The target is an acyl carrier protein from the Terrabacteria group, a small protein of the kind that carries growing fatty acid chains. The site is an acidic patch of helices and loops with a few exposed hydrophobic side chains, and the binder is a nanobody.

Target sequence: MVFEKVKEIIAEELGIELDEIKMESDLTDDLGADSLDAIELIMEVESQFDVEIADSEATKIKAVSDIVEYLIAQGK

Starting nanobody: QLQLVESGGGLVQAGGSMRLSCAASRNPDLPGRGWHRQAPGKQRELVAKILGDRITYADSVKGRFTISRDNTKNTVYLQMNSLKVEDTAVYYCAAVVYEDDQIYWGQGTQVTVSS

The predicted pose of the binder on its target:
């Protein structure tokens, strides 16, 4: 499932436990990502799901659900 | 398996208000719900979404539209105030079922704002 893969990416990139990550978690406010972390997360998501996330879409990504829903919409 | 039933669309004068409803049939808890719209010749765009306590609006509707949820009825609403001609579109409700990696769509309801 897309959410489980996204959780694994976030846990590894931010160094946090899988059970800290909820669908509604804000990457910055809830999970502690800074702007470099957000860029690196998006790049890793692009790599693992073989997608390109346009800058206009990337700026809308604030919560875990934003990543998951984008990937579902792309058929991943 | 999951059906979304939209209601409340129609014709309204600019400056007016309208409330859309989207009921989910015989469903489990659906935390990811939202509204999208598509004007003729344009791409479908997000209008509003709700997930748990997190609510997101498109910039073009902030302050005018309000999304809300009644979990006892498995229904999501879109209250649209201060309507503009550019709000004219087919409005679709959506539900994201994360266990299935699927987005379910309603059939759409036409909203027409006349000047």
């Amino acid at each position: 499932m897309v959410f489980e893969k996204v959780k694994e990416i976030i846990a590894e990139e931010l160094g946090i436990e899988l059970d800290e990550i909820k669908m509604e978690s804000d990457l910055t406010d809830d999970l502690g990502a800074d702007s470099l972390d957000a860029i690196e997360l998006i790049m890793e998501v692009e790599s693992q799901f073989d997608v390109e996330i346009a800058d206009s879409e990337a700026t809308k990504i604030k919560a875990v659900s934003d990543i998951v829903e984008y990937l579902i919409a792309q058929g991943k | 398996q999951l059906q979304l039933v939209e209601s409340g669309g129609g014709l309204v004068q600019a400056g007016g208000s309208m409330r859309l409803s989207c009921a989910a049939s015989r469903n489990p808890d659906l935390p990811g719900r939202g509204w999208h719209r598509q004007a003729p010749g344009k791409q479908r765009e997000l209008v509003a979404k709700i997930l748990g306590d997190r609510i997101t609006y498109a910039d073009s509707v902030k302050g005018r539209f309000t999304i809300s949820r009644d979990n006892t009825k498995n229904t999501v609403y879109l209250q649209m105030n201060s309507l503009k001609v550019e709000d004219t579109a087919v409005y679709y409700c959506a539900a994201v079922v994360y266990e299935d990696d699927q987005i379910y769509w309603g059939q759409g309801t036409q909203v027409t704002v006349s000047s």

All structures and binding outcomes here are computed estimates, not measurements. Residues are numbered sequentially along each chain, without an antibody scheme.

The target's helices contribute Val2, Ser65, Asp66, Val68, Glu69, Ile72 and Ala73 to the site, and its loops add Met1, Met23, Glu24, Asp26, Lys62 and Ala63. The nanobody meets them with its CDR2 and CDR3 loops. Each mutant edits the running best, initially the starting nanobody.

Problem: In CDR3, Asp101 rests against the target's Met1 and Val2 and hydrogen-bonds to the Val2 backbone. What does Asp101Phe do?

Solution: Predicted binding is greatly reduced, and no reliable bound arrangement emerges. Phenylalanine is bulkier and cannot make that hydrogen bond, either of which could explain the loss.

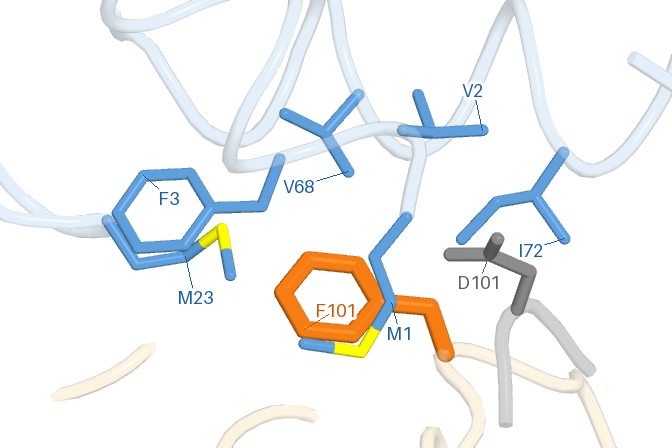
Asp101Phe overlaid on the earlier pose, with the old side chain gray, the new one orange and target residues including Met1, Val2 and Ile72 blue. The close-ups each come from a single predicted structure, whose polar contacts are dashed; a bond that most other predictions lack is treated as absent in the text.

Problem: Leu51 in CDR2 lies against the target's Met23 and Glu24, while Gln102 in CDR3 grazes its Ile72. How does Leu51Val/Gln102Arg fare?

Solution: The pair is computed to be favorable and becomes the running best. Val51 keeps both neighbors and adds the target's Ser65, while Arg102 still only grazes Ile72. The shorter valine may fit better, or arginine may suit the acidic surface.

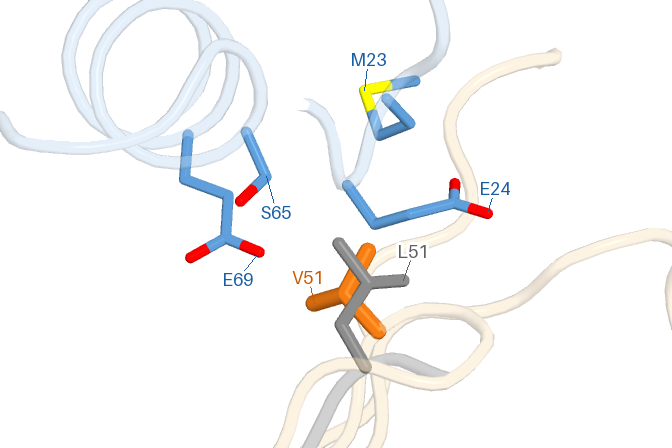
Leu51Val beside target Met23, Glu24, Ser65 and Glu69.

Problem: Glu99 in CDR3 brushes the target's Met1, next to where Asp101 bonds. What follows from Glu99Ile/Asp101Phe?

Solution: This mutant is predicted to be very damaging and has no dependable pose. Asp101Phe does the same alone, so little can be learned about Ile99.

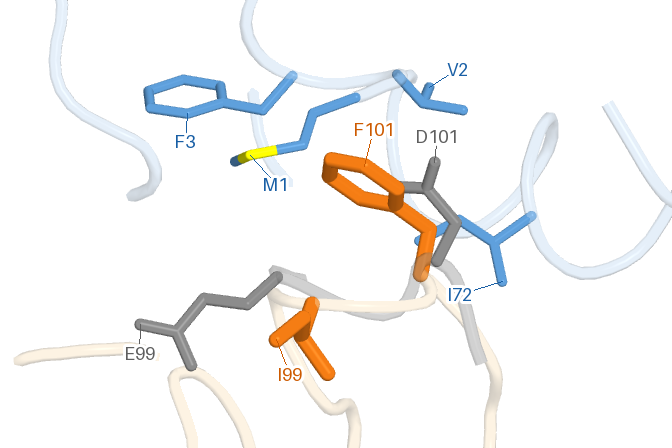
Glu99Ile/Asp101Phe overlaid on the earlier pose, near target Met1, Val2 and Phe3.

Problem: Asp101Ile/Arg102Leu replaces the aspartate at the target's Val2 and the arginine skimming its Ile72. What happens?

Solution: Predicted binding is sharply reduced, leaving the nanobody's placement uncertain. Isoleucine cannot make aspartate's hydrogen bond either, though losing the positive charge at 102 may contribute.

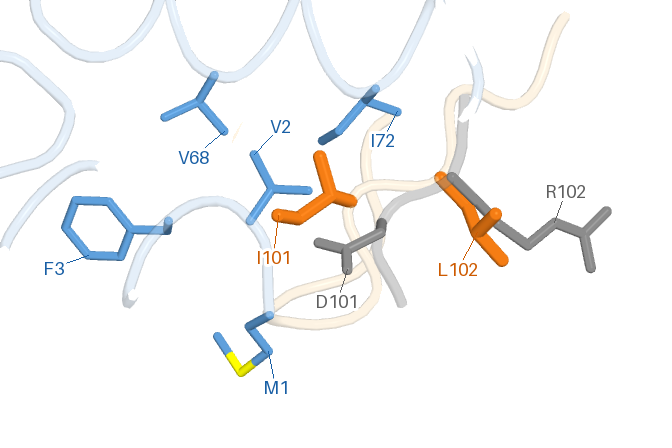
Asp101Ile/Arg102Leu overlaid on the earlier pose, near target Met1, Val2 and Ile72.

Problem: Val51 touches the target's Met23, Glu24 and Ser65, and Glu99 just reaches its Met1. What about Val51Gly/Glu99Asp?

Solution: The combination is computed to be highly unfavorable, with no convincing complex. Glycine removes the packing side chain and may loosen CDR2, making it the likelier cause, though neither edit is tested alone.

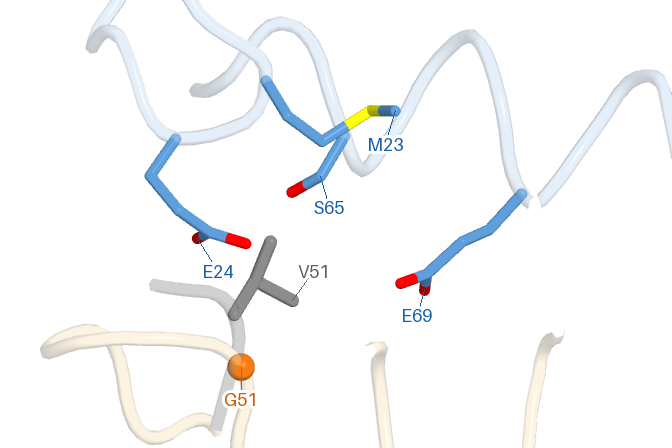
Val51Gly with target Met23, Glu24 and Ser65.

Problem: Val51Leu/Asp101Lys restores leucine beside the target's Met23 and reverses the charge facing its Val2. How does it compare?

Solution: It is predicted to be severely damaging, and no trustworthy pose results. Leu51 is accommodated in the starting design, so suspicion falls on the long, positive Lys101.

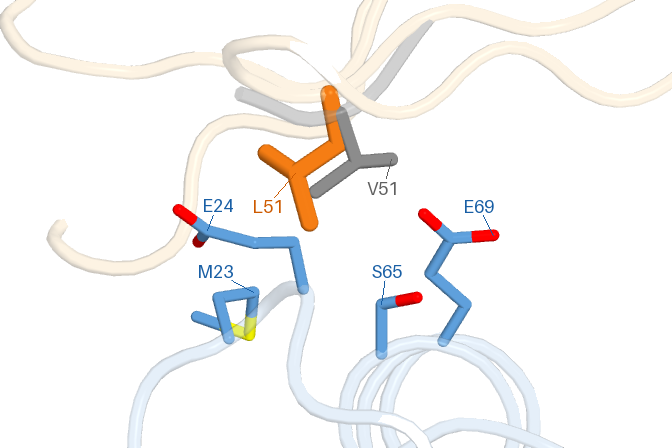
Val51Leu overlaid on the earlier pose, beside target Met23, Glu24 and Ser65.

Problem: Tyr98 in CDR3 lies across the target's Met23, Val68 and Glu69, hydrogen-bonding to the last, while Asp101 holds its Val2. What does Tyr98Val/Asp101Met do?

Solution: Predicted binding is much reduced, without a well-defined complex. Both side chains lose their hydrogen-bonding groups, a plausible cause, but their shares cannot be separated.

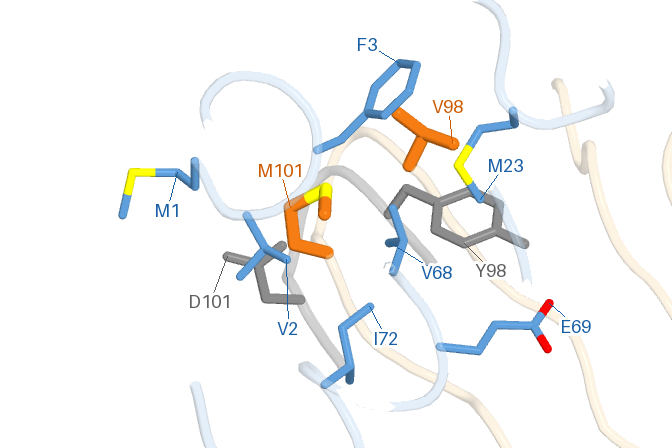
Tyr98Val/Asp101Met among target Val2, Met23, Val68 and Glu69.

Problem: In CDR3, Asp100 has no consistent contact, and Ile103 sits on the target's Ile72 and Ala73. What comes of Asp100Glu/Ile103Asp?

Solution: Predicted binding is improved, and both edits enter the running best. Glu100 also lacks a steady partner, and Asp103 keeps only Ile72. The contacts do not explain this gain.

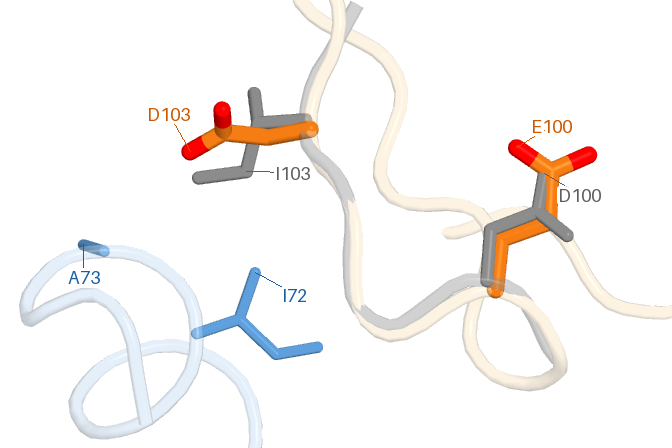
Asp100Glu/Ile103Asp with target Ile72 and Ala73.

Problem: Asp103 now leans on the target's Ile72. What is the effect of Asp103Phe?

Solution: The edit is predicted to be advantageous and is carried forward. Phe103 spans the target's Glu69, Ile72 and Ala73. Its ring probably covers more of the helix while removing a negative charge near Glu69.

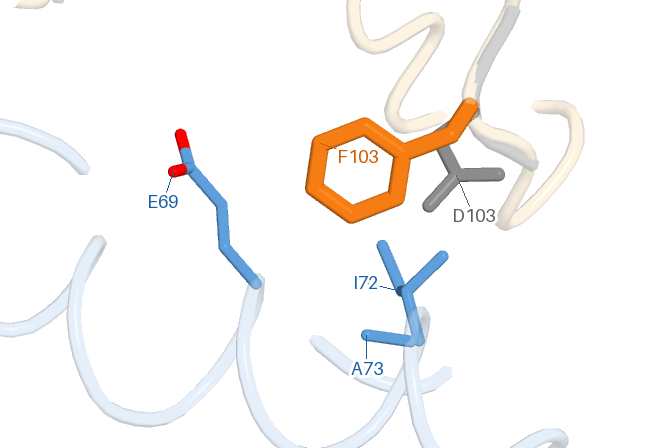
Asp103Phe beside target Glu69, Ile72 and Ala73.

Problem: In CDR2, Lys49 forms salt bridges with the target's Asp66 and Glu69. Arg54 forms one with its Asp26 and touches Glu24 and Ala63. How does Lys49Tyr/Arg54Asn fare?

Solution: It is computed to be strongly unfavorable, and the nanobody cannot be placed with confidence. Neutral side chains cannot form salt bridges, so at least one of these charges probably matters.

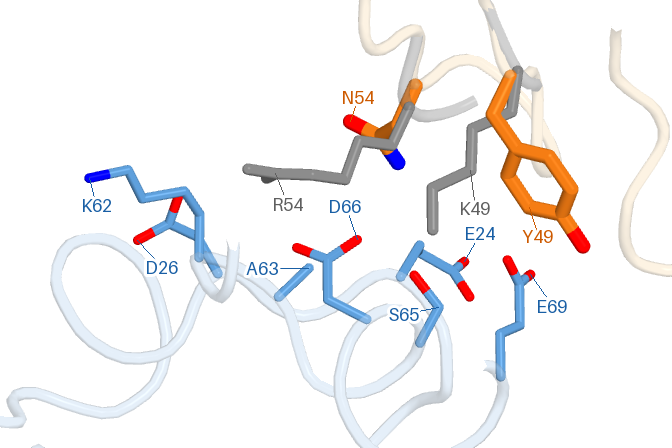
Lys49Tyr/Arg54Asn overlaid on the earlier pose, near target Asp26, Asp66 and Glu69.

Problem: Arg102 skims the target's Ile72, and Phe103 covers its Glu69, Ile72 and Ala73. What about Arg102Lys/Phe103Lys?

Solution: Predicted binding is reduced. Both lysines merely brush Ile72, suggesting that extra positive charge does not make up for the ring's packing.

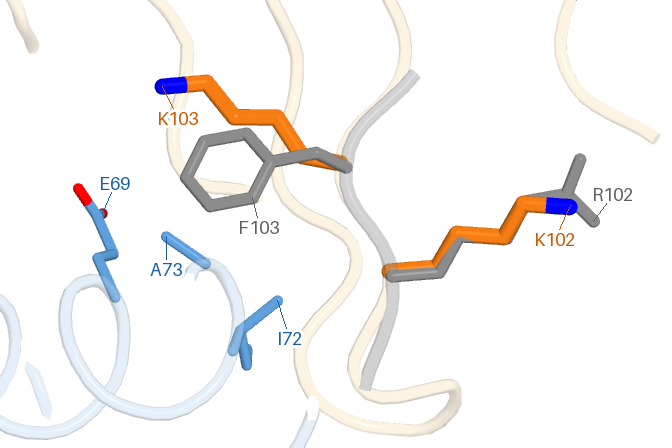
Arg102Lys/Phe103Lys with target Glu69, Ile72 and Ala73.

Problem: Asp101 now touches the target's Ile72 as well as Met1 and Val2, and retains its hydrogen bond. What does Asp101Glu do?

Solution: Even this conservative edit is predicted to be very damaging. Glu101 keeps the same neighbors and hydrogen bond, so the contacts offer no explanation. Its extra length may strain the loop.

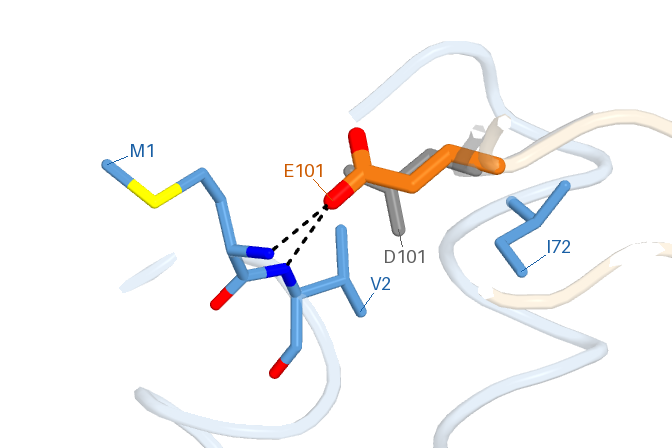
Asp101Glu beside target Met1, Val2 and Ile72.

Problem: Val96 in CDR3 rests on the target's Glu69. What happens with Val96Tyr?

Solution: Predicted binding is essentially unchanged, and valine stays. Tyr96 also rests on Glu69, so the larger side chain seems to find room but no new partner.

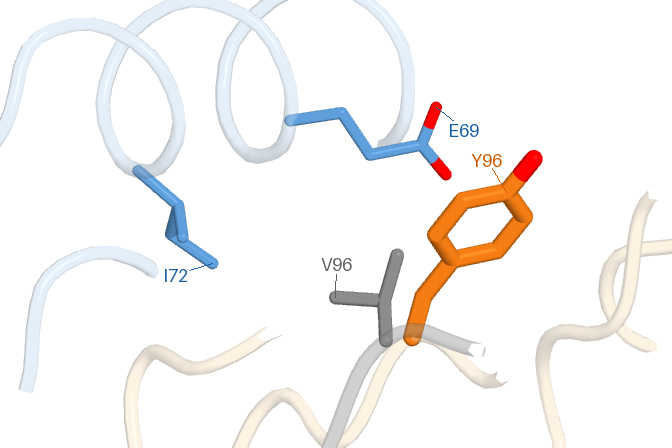
Val96Tyr with target Glu69 and Ile72.

Problem: Tyr98 touches the target's Met23 and Val68 and bonds to its Glu69, while Phe103 covers Glu69, Ile72 and Ala73. How does Tyr98Leu/Phe103Tyr compare?

Solution: The pair is computed to be unfavorable. Leu98 touches only the target's Phe3 and Met23. Tyr103 hydrogen-bonds to Glu69 but leaves Ile72 and Ala73, and the nanobody's Val96 loses Glu69. The new bond apparently does not repay the lost packing.

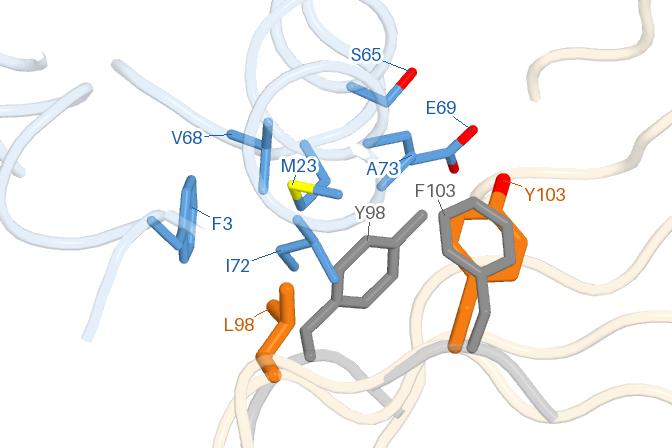
Tyr98Leu/Phe103Tyr among target Phe3, Met23, Glu69 and Ile72.

Problem: Val51 meets the target's Met23, Glu24 and Ser65, and Phe103 lies along its helix at Ile72. What follows from Val51Ile/Phe103Met?

Solution: Predicted binding is greatly reduced. Ile51 keeps only Met23, and Met103 scarcely reaches Glu69 and Ile72. Both remain hydrophobic, so shape probably matters at one or both positions.

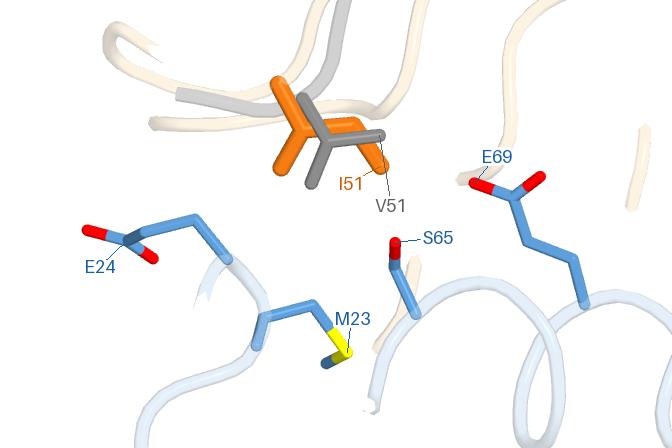
Val51Ile beside target Met23, Glu24 and Ser65.

Problem: Phe103Trp enlarges the ring lying on the target's Glu69, Ile72 and Ala73. What is the result?

Solution: The edit is predicted to be tolerated, with no clear gain, so phenylalanine stays. Trp103 keeps those neighbors and adds a hydrogen bond to the Glu69 backbone. The shared packing seems to count for more than that bond.

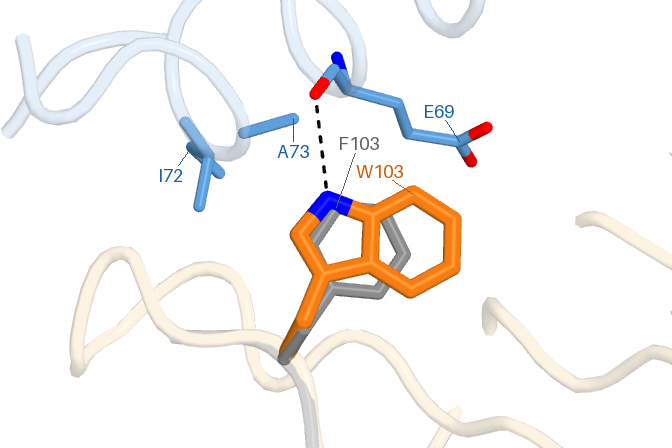
Phe103Trp with target Glu69, Ile72 and Ala73.

The overall best design carries Leu51Val/Asp100Glu/Gln102Arg/Ile103Phe. Its predicted binding is greatly improved over the start, and its interface is modelled with moderate confidence.

Final nanobody: QLQLVESGGGLVQAGGSMRLSCAASRNPDLPGRGWHRQAPGKQRELVAKIVGDRITYADSVKGRFTISRDNTKNTVYLQMNSLKVEDTAVYYCAAVVYEEDRFYWGQGTQVTVSS

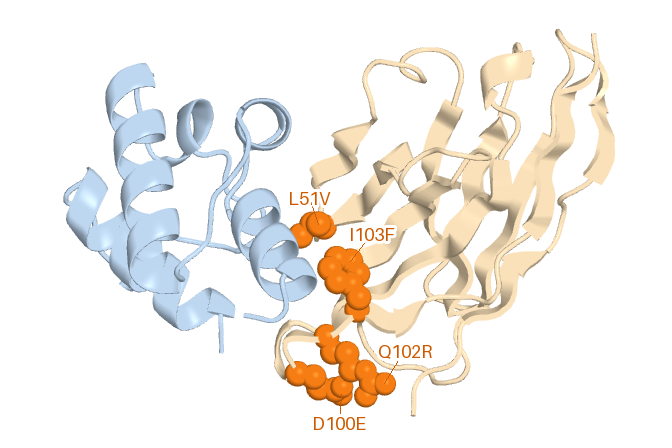
The final complex, with the target pale blue, the nanobody pale orange and the side chains that differ from the start as orange spheres.

The predictions favor a binder that combines well-placed charges with closely fitted packing. In CDR2, that means positive Lys49 and Arg54 facing the target's Asp66, Glu69 and Asp26, and a compact Val51 against its Met23, Glu24 and Ser65. In CDR3, it means Tyr98 across the target's Met23, Val68 and Glu69. These preferences all rest on paired edits. Single edits give firmer support to Asp101 at the target's Val2 backbone, and to phenylalanine or tryptophan at 103 over its Glu69, Ile72 and Ala73.

Binder position 96 accepts valine or tyrosine, while the separate contributions of Glu100 and Arg102 remain unresolved. The predictions argue against neutralizing both CDR2 charges, giving up packing at 51, 98 or the ring at 103, and replacing Asp101, even with glutamate.